A tryptophan on one of the helices of signal transduction protein TRAP was the landmark of this site, lying among phenylalanines, leucines and methionines. The binder was a nanobody (VHH), and residues are numbered sequentially along each chain rather than by an antibody scheme.

Target: MYVVTNRIKMKKGFAEKLAPMFTKGGALQEMKGFIKVETWNMQDIEEHDELHVNMWWEELEDFEVWKNSDAFKQAHNHGGDSNKDKGESPMLGSEIAIAKVETTIEPK

Starting nanobody: QVQLVESGGGLVQPGGRLRLSCAASGFTDYIALMQWYRQSPGTERELVAAIFPGDGFTDYGDSVKGRFTISRDNAKTTVYLEMNSLKPEDTATYYCSAFVWLEDYWGRGTQVTVSS

Every structure and effect described here came from computer prediction, not from measurement. Each mutant was built on, and compared with, the working design, meaning the best one up to that point.

## Mutant 1: Asp55

In the nanobody's CDR2, p.Asp55Ser removed a salt bridge to the target's Lys17. Binding was predicted to stay about the same, and the mutation was not kept. Serine lay against Lys17 and hydrogen-bonded to its backbone, which may have compensated for the lost charge pair.

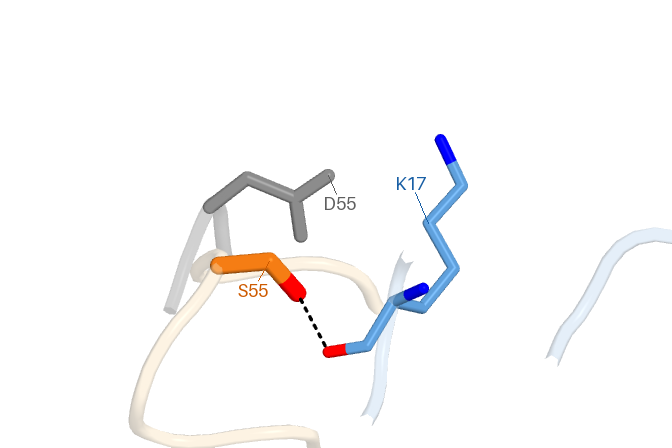
Mutation p.Asp55Ser beside target Lys17, with the old side chain gray, the new one orange and target residues blue. Here and below, any dashes link polar atoms that lie close in one sampled model; the text counts only contacts that most of the models share.

## Mutant 2: Leu33 and Gly54

The mutations p.Leu33His (CDR1) and p.Gly54Ser (CDR2) changed peripheral residues: Leu33 had grazed the target's Leu18, Pro90 and Met91, and Gly54 its Pro20 and Met21. The pair was expected to reduce affinity sharply. No reliable complex emerged, and such light original contacts did not explain why.

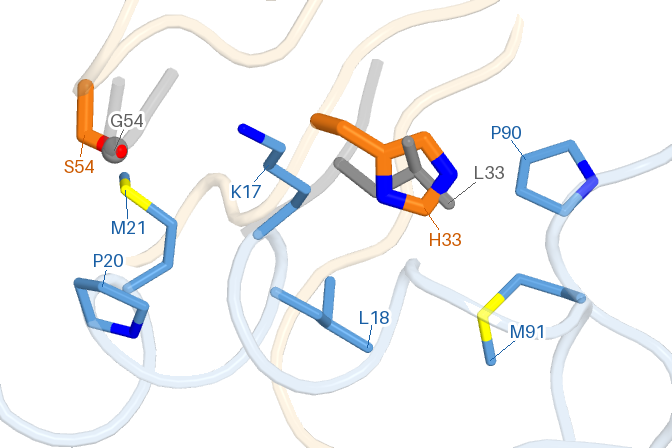
Mutations p.Leu33His and p.Gly54Ser near target Leu18, Pro20, Met21, Pro90 and Met91.

## Mutant 3: Asp104 and Tyr105

In CDR3, p.Asp104Ala accompanied p.Tyr105Glu. Asp104 had only brushed the target's Met91, whereas Tyr105 rested on its Phe72 and Ala75 and hydrogen-bonded to the Phe72 backbone. This mutant was expected to be a much weaker binder. The nanobody shifted and both new residues made only glancing contact. Losing the tyrosine's interactions was a plausible cause, though not an isolated one.

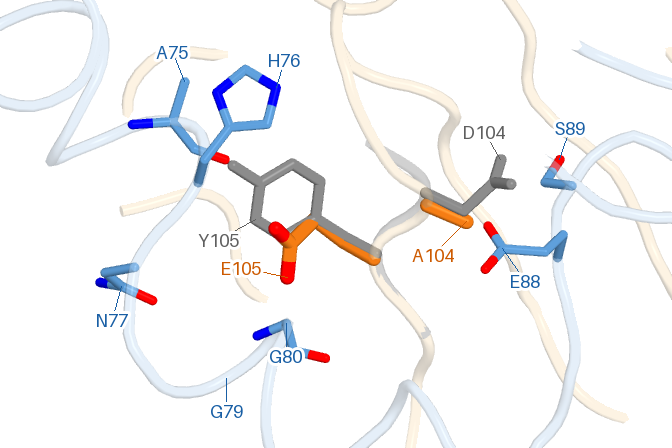
Mutations p.Tyr105Glu and p.Asp104Ala near target Ala75, His76, Asn77 and Ser89, with the old binder laid onto the new pose.

## Mutant 4: Phe52 and Phe99

Here p.Phe52Tyr (CDR2) came with p.Phe99Met (CDR3). Phe52 had nestled among the target's Met10, Phe14, Lys17, Leu18 and Pro90, and Phe99 against its Ile8, Leu18, Phe22 and Met91. Together they were predicted to diminish binding greatly. In a shifted pose, tyrosine lost Met10 and Pro90, while methionine reached only Met21 and Met91, suggesting poorer filling of both hydrophobic patches.

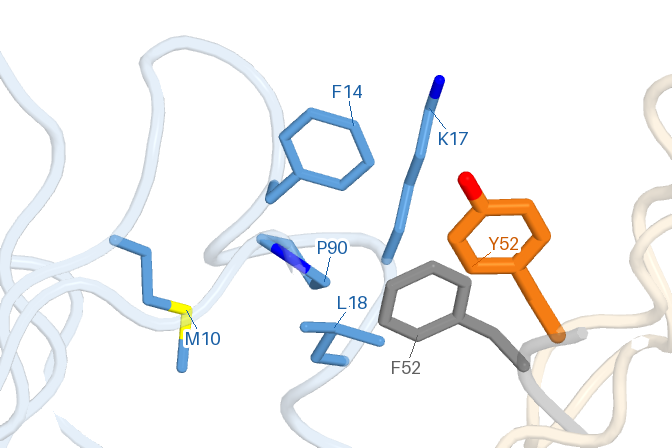
Mutation p.Phe52Tyr among target Met10, Phe14, Lys17, Leu18 and Pro90.

## Mutant 5: Phe57

With p.Phe57Tyr, a hydroxyl was added to a CDR2 ring lying on the target's Phe14 and Lys17. Expected affinity hardly moved, so the working design stood. Tyrosine kept both contacts, apparently with room for its hydroxyl.

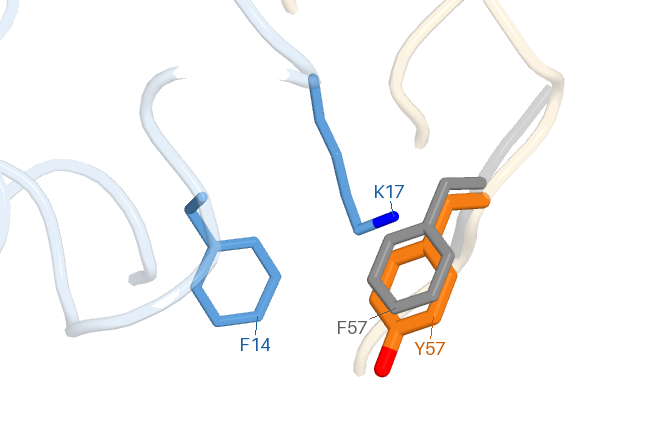
Mutation p.Phe57Tyr against target Phe14 and Lys17.

## Mutant 6: Phe52 and Leu102

Next, p.Phe52Gln replaced the ring between the target's Met10, Leu18 and Pro90, and p.Leu102Thr replaced a CDR3 leucine touching its Asn6, Phe63, Trp66, Phe72 and Ile96. A severe reduction in affinity was expected. The complex could not be modelled reliably, perhaps because two well-packed hydrophobic residues had become polar at once.

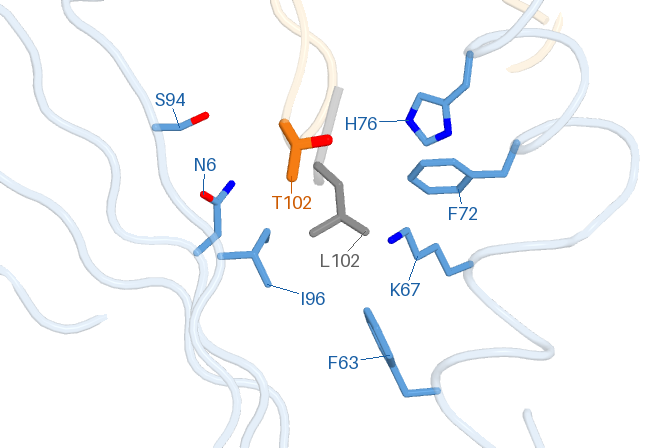
Mutation p.Leu102Thr near target Asn6, Phe63, Phe72 and Ile96.

## Mutant 7: Tyr30 and Phe57

Charges replaced rings in p.Tyr30Asp (CDR1) and p.Phe57Arg. Tyr30 had covered the target's Met21, Lys24 and Gly25, and Phe57 its Phe14 and Lys17. The combination was predicted to diminish binding drastically. No dependable pose remained; lost ring packing, or arginine's charge near Lys17, could have been responsible.

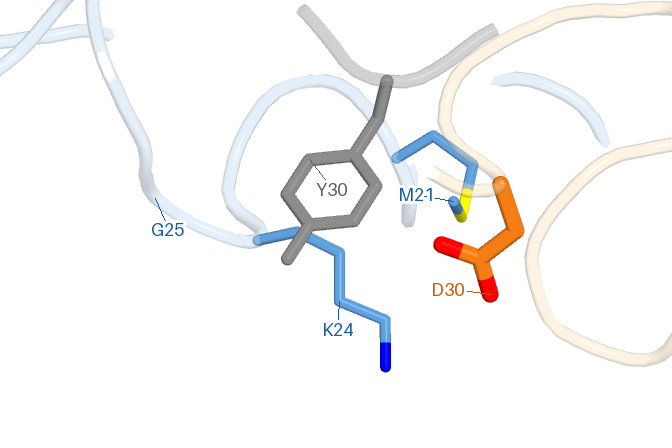
Mutation p.Tyr30Asp by target Met21, Lys24 and Gly25, with the variant laid onto the earlier design's pose.

## Mutant 8: Asp104 and Tyr105

The pair p.Asp104Val and p.Tyr105Met put hydrophobic residues in place of the aspartate near the target's Met91 and the tyrosine bonded to its Phe72 backbone. A far weaker binder was expected. The nanobody moved, and valine met the target's Leu92, but methionine made only faint contacts. Hydrophobicity alone seemed unable to replace the tyrosine, although the valine may have shared the blame.

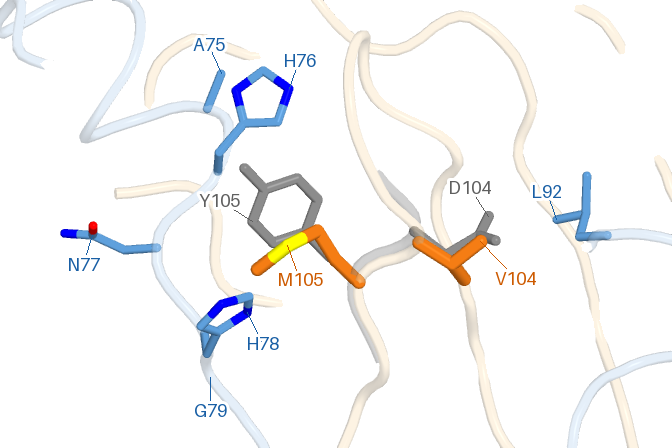
Mutations p.Tyr105Met and p.Asp104Val near target Ala75, Asn77, Gly79 and Leu92, with the old binder laid onto the new pose.

## Mutant 9: Ala32 and Trp101

This mutant combined p.Ala32Gly (CDR1) with p.Trp101Asn (CDR3). Ala32 had touched the target's Leu18 and Phe22. Trp101 had sat among its Phe22, Leu28, Val37, Val53, Met55 and Trp66, with a backbone hydrogen bond to Asn6. The changes were expected to reduce affinity severely, and no convincing pose was found. Asparagine probably could not fill that large nonpolar pocket, though the glycine's share was unknown.

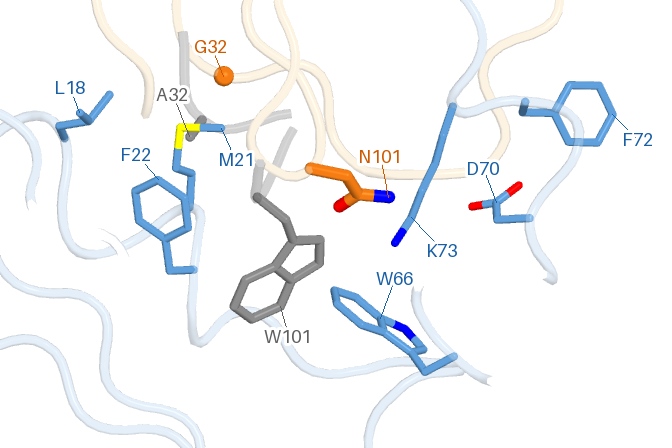
Mutations p.Trp101Asn and p.Ala32Gly near target Leu18, Phe22, Trp66 and Phe72.

## Mutant 10: Asp29 and Ile31

Within CDR1, p.Asp29Gln and p.Ile31Phe altered residues that skimmed the target, Asp29 at Ala27, Leu28 and Trp66, and Ile31 at Met21. Binding was predicted to diminish steeply. Neither replacement held a steady contact, and the nanobody's Tyr30 lost its packing, hinting at a disturbed loop.

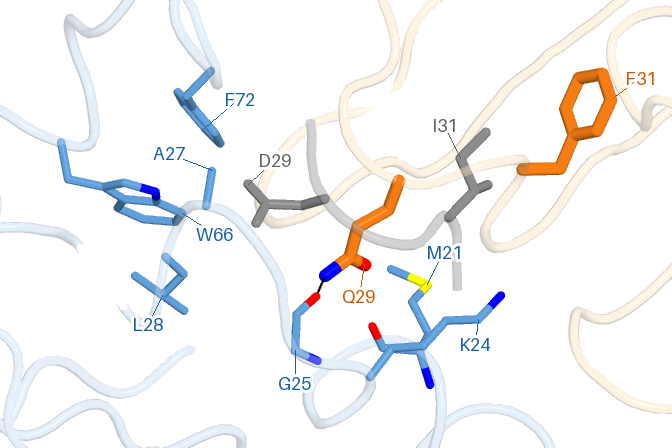
Mutations p.Asp29Gln and p.Ile31Phe near target Met21, Ala27, Leu28 and Trp66.

## Mutant 11: Tyr30 and Pro53

The mutation p.Tyr30Trp enlarged the ring on the target's Met21, Lys24 and Gly25, while p.Pro53Val replaced a CDR2 proline also touching Met21. The result was expected to be a much weaker binder. With no trustworthy pose, crowding by tryptophan could not be distinguished from loss of proline's rigidity.

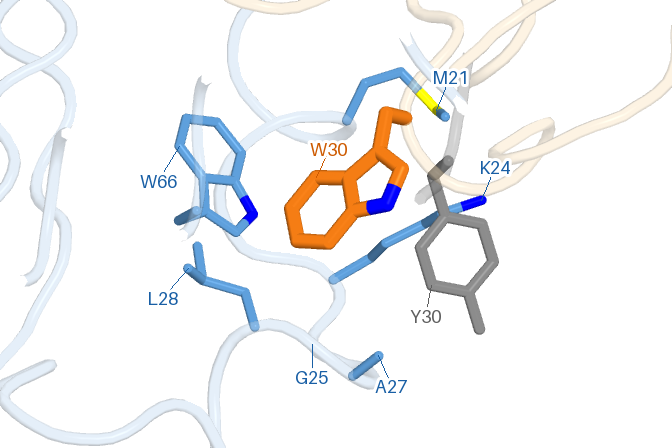
Mutation p.Tyr30Trp near target Met21, Lys24 and Gly25.

## Mutant 12: Leu102

On its own, p.Leu102Phe replaced the leucine contacting the target's Asn6, Phe63, Trp66, Phe72 and Ile96. It was predicted to boost binding, and this mutant became the working design. Phenylalanine gave up Phe72 but kept the other contacts and reached the target's Val4 and Met55. The larger ring probably filled this aromatic-lined pocket better. The nanobody's Asp104 also gained a salt bridge to target Lys86.

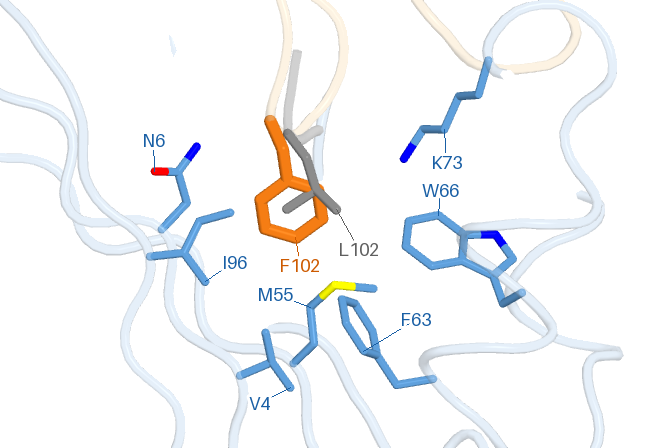
Mutation p.Leu102Phe among target Val4, Asn6, Met55, Phe63, Trp66 and Ile96.

## Mutant 13: Phe102

Then p.Phe102Lys exchanged that ring, seated against the target's Val4, Met55, Phe63 and Trp66, for a flexible, charged chain. This was expected to reduce affinity greatly. The pose shifted, leaving lysine against target Ile96 with a backbone hydrogen bond to Ser94. The pocket was likely too nonpolar to accommodate a charge.

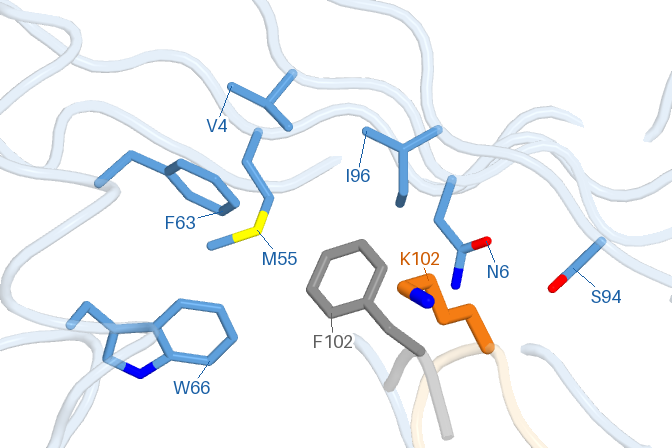
Mutation p.Phe102Lys near target Phe63, Trp66, Ser94 and Ile96.

## Mutant 14: Ala32

The single mutation p.Ala32Asn enlarged the side chain facing the target's Leu18 and Phe22. It was expected to give a weaker binder. Asparagine retained both contacts, but the nanobody's Tyr30 came off target Met21 and Lys24. An amide may have been too bulky and polar for this spot.

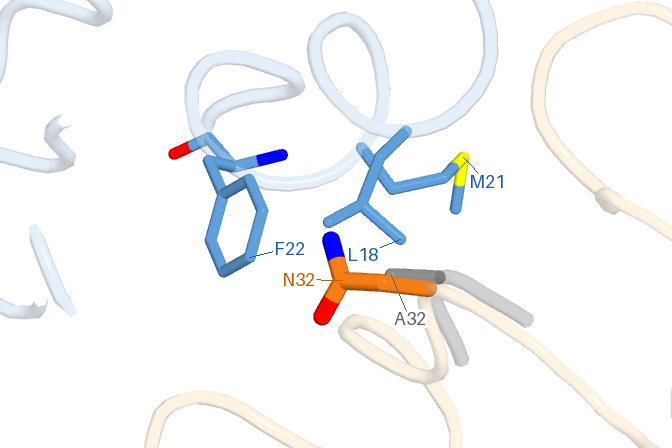
Mutation p.Ala32Asn beside target Leu18, Met21 and Phe22.

## Mutant 15: Ile31

With p.Ile31Leu, an isomer replaced the residue grazing the target's Met21. The swap was predicted to diminish binding. Leucine settled on target Met21 and Lys24, but the pose shifted, the nanobody's Tyr30 lost those same partners, and its Ala32 left target Leu18. Isoleucine may have served mainly to shape CDR1.

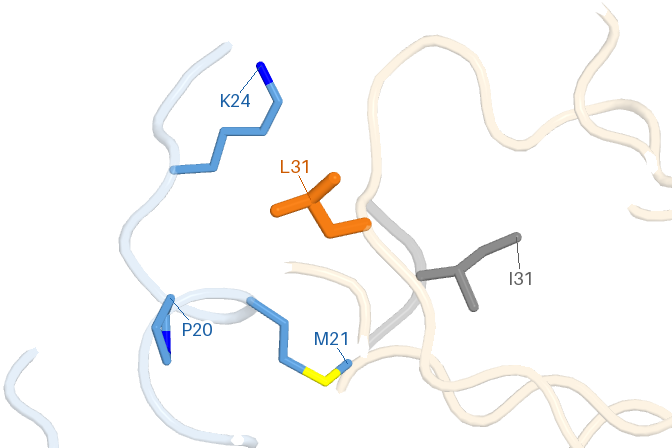
Mutation p.Ile31Leu near target Pro20, Met21 and Lys24.

## Mutant 16: Phe52

This time p.Phe52Tyr was made alone, at the ring surrounded by the target's Met10, Phe14, Lys17, Leu18 and Pro90. A large reduction in affinity was expected. Tyrosine again lost Met10 and Pro90, and the nanobody's Ala32 and Gln35 lost contacts too. Unlike position 57, this enclosed site seemed unable to take a hydroxyl.

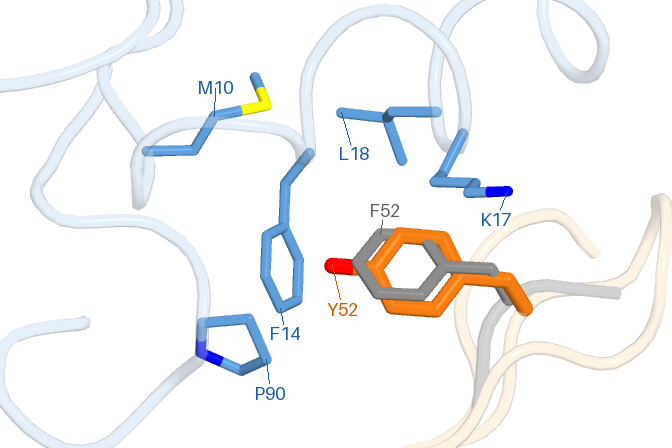
Mutation p.Phe52Tyr with target Met10, Phe14, Lys17, Leu18 and Pro90.

## Mutant 17: Phe27 and Ala50

The mutations p.Phe27Leu (CDR1) and p.Ala50Leu (CDR2) replaced a phenylalanine with no stable target contact and an alanine touching the target's Pro90. Together they were expected to enhance affinity, and both entered the working design. In a shifted pose, Leu27 lay on target Ala71 and Phe72, and Leu50 stayed on Pro90. The nanobody's Gln1 and Val2 gained backbone hydrogen bonds to target Asp70 and Lys73, respectively. The new contacts probably helped, but neither mutation could be credited separately.

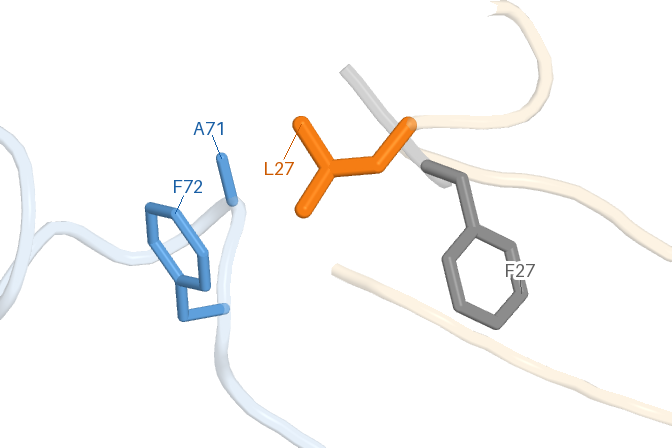
Mutation p.Phe27Leu against target Ala71 and Phe72, with the old binder laid onto the new pose.

## Mutant 18: Ile31 and Tyr105

Here p.Ile31Leu was paired with p.Tyr105Gln. Ile31 had brushed the target's Met21, while Tyr105 now rested on its Gln74 and still bonded to the Phe72 backbone. The pair was predicted to diminish binding heavily. Leucine stayed marginal, glutamine found no lasting partner, and the nanobody shifted, losing its N-terminal hydrogen bonds. Both mutations may have contributed, since p.Ile31Leu had been unfavorable alone.

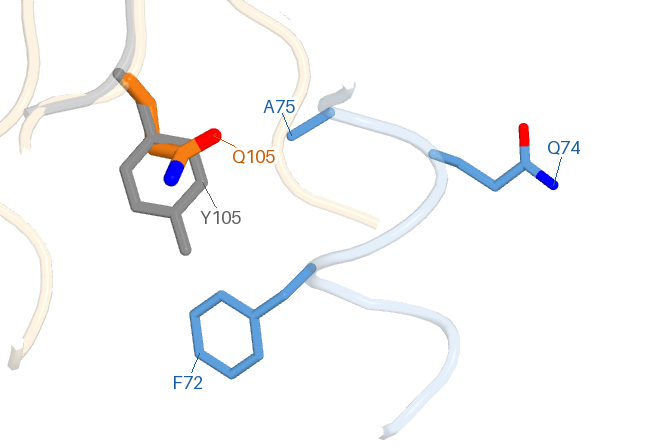
Mutation p.Tyr105Gln near target Phe72, Gln74 and Ala75.

## The final design and the target's preferences

The best design overall was mutant 17, carrying p.Phe27Leu, p.Ala50Leu and p.Leu102Phe. It was expected to be a much stronger binder than the starting nanobody.

Final nanobody: QVQLVESGGGLVQPGGRLRLSCAASGLTDYIALMQWYRQSPGTERELVALIFPGDGFTDYGDSVKGRFTISRDNAKTTVYLEMNSLKPEDTATYYCSAFVWFEDYWGRGTQVTVSS

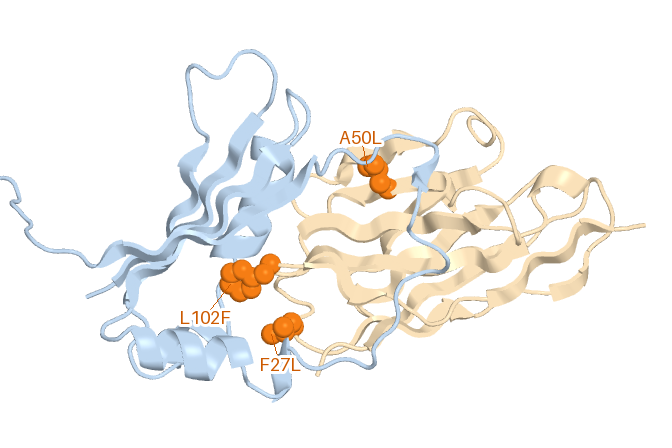
The whole final complex, with the target pale blue, the binder pale orange and side chains differing from the start as orange spheres.

The predictions favored large nonpolar rings in the target's hydrophobic pockets: the nanobody's Trp101 and Phe102 around target Trp66, Phe99 against Leu18 and Phe22, and Phe52 between Met10 and Pro90. Single mutations supported this directly at positions 52 and 102, while the case for 99 and 101 rested on contacts and double mutants. Tyr105, with its hydrogen bond to the target's Phe72 backbone, also looked worth keeping, though it was never changed alone.

Around that core, the models preferred a small alanine at nanobody position 32, isoleucine at 31, and leucines at 27 and 50 as a pair. The edge near target Lys17 was more forgiving, accepting serine at 55 or tyrosine at 57. The changes to avoid, by these predictions, were a charge at 102, a hydroxyl on the ring at 52, polar replacements for the buried hydrophobic residues, and casual substitutions at lightly contacting positions that might hold CDR1 in shape.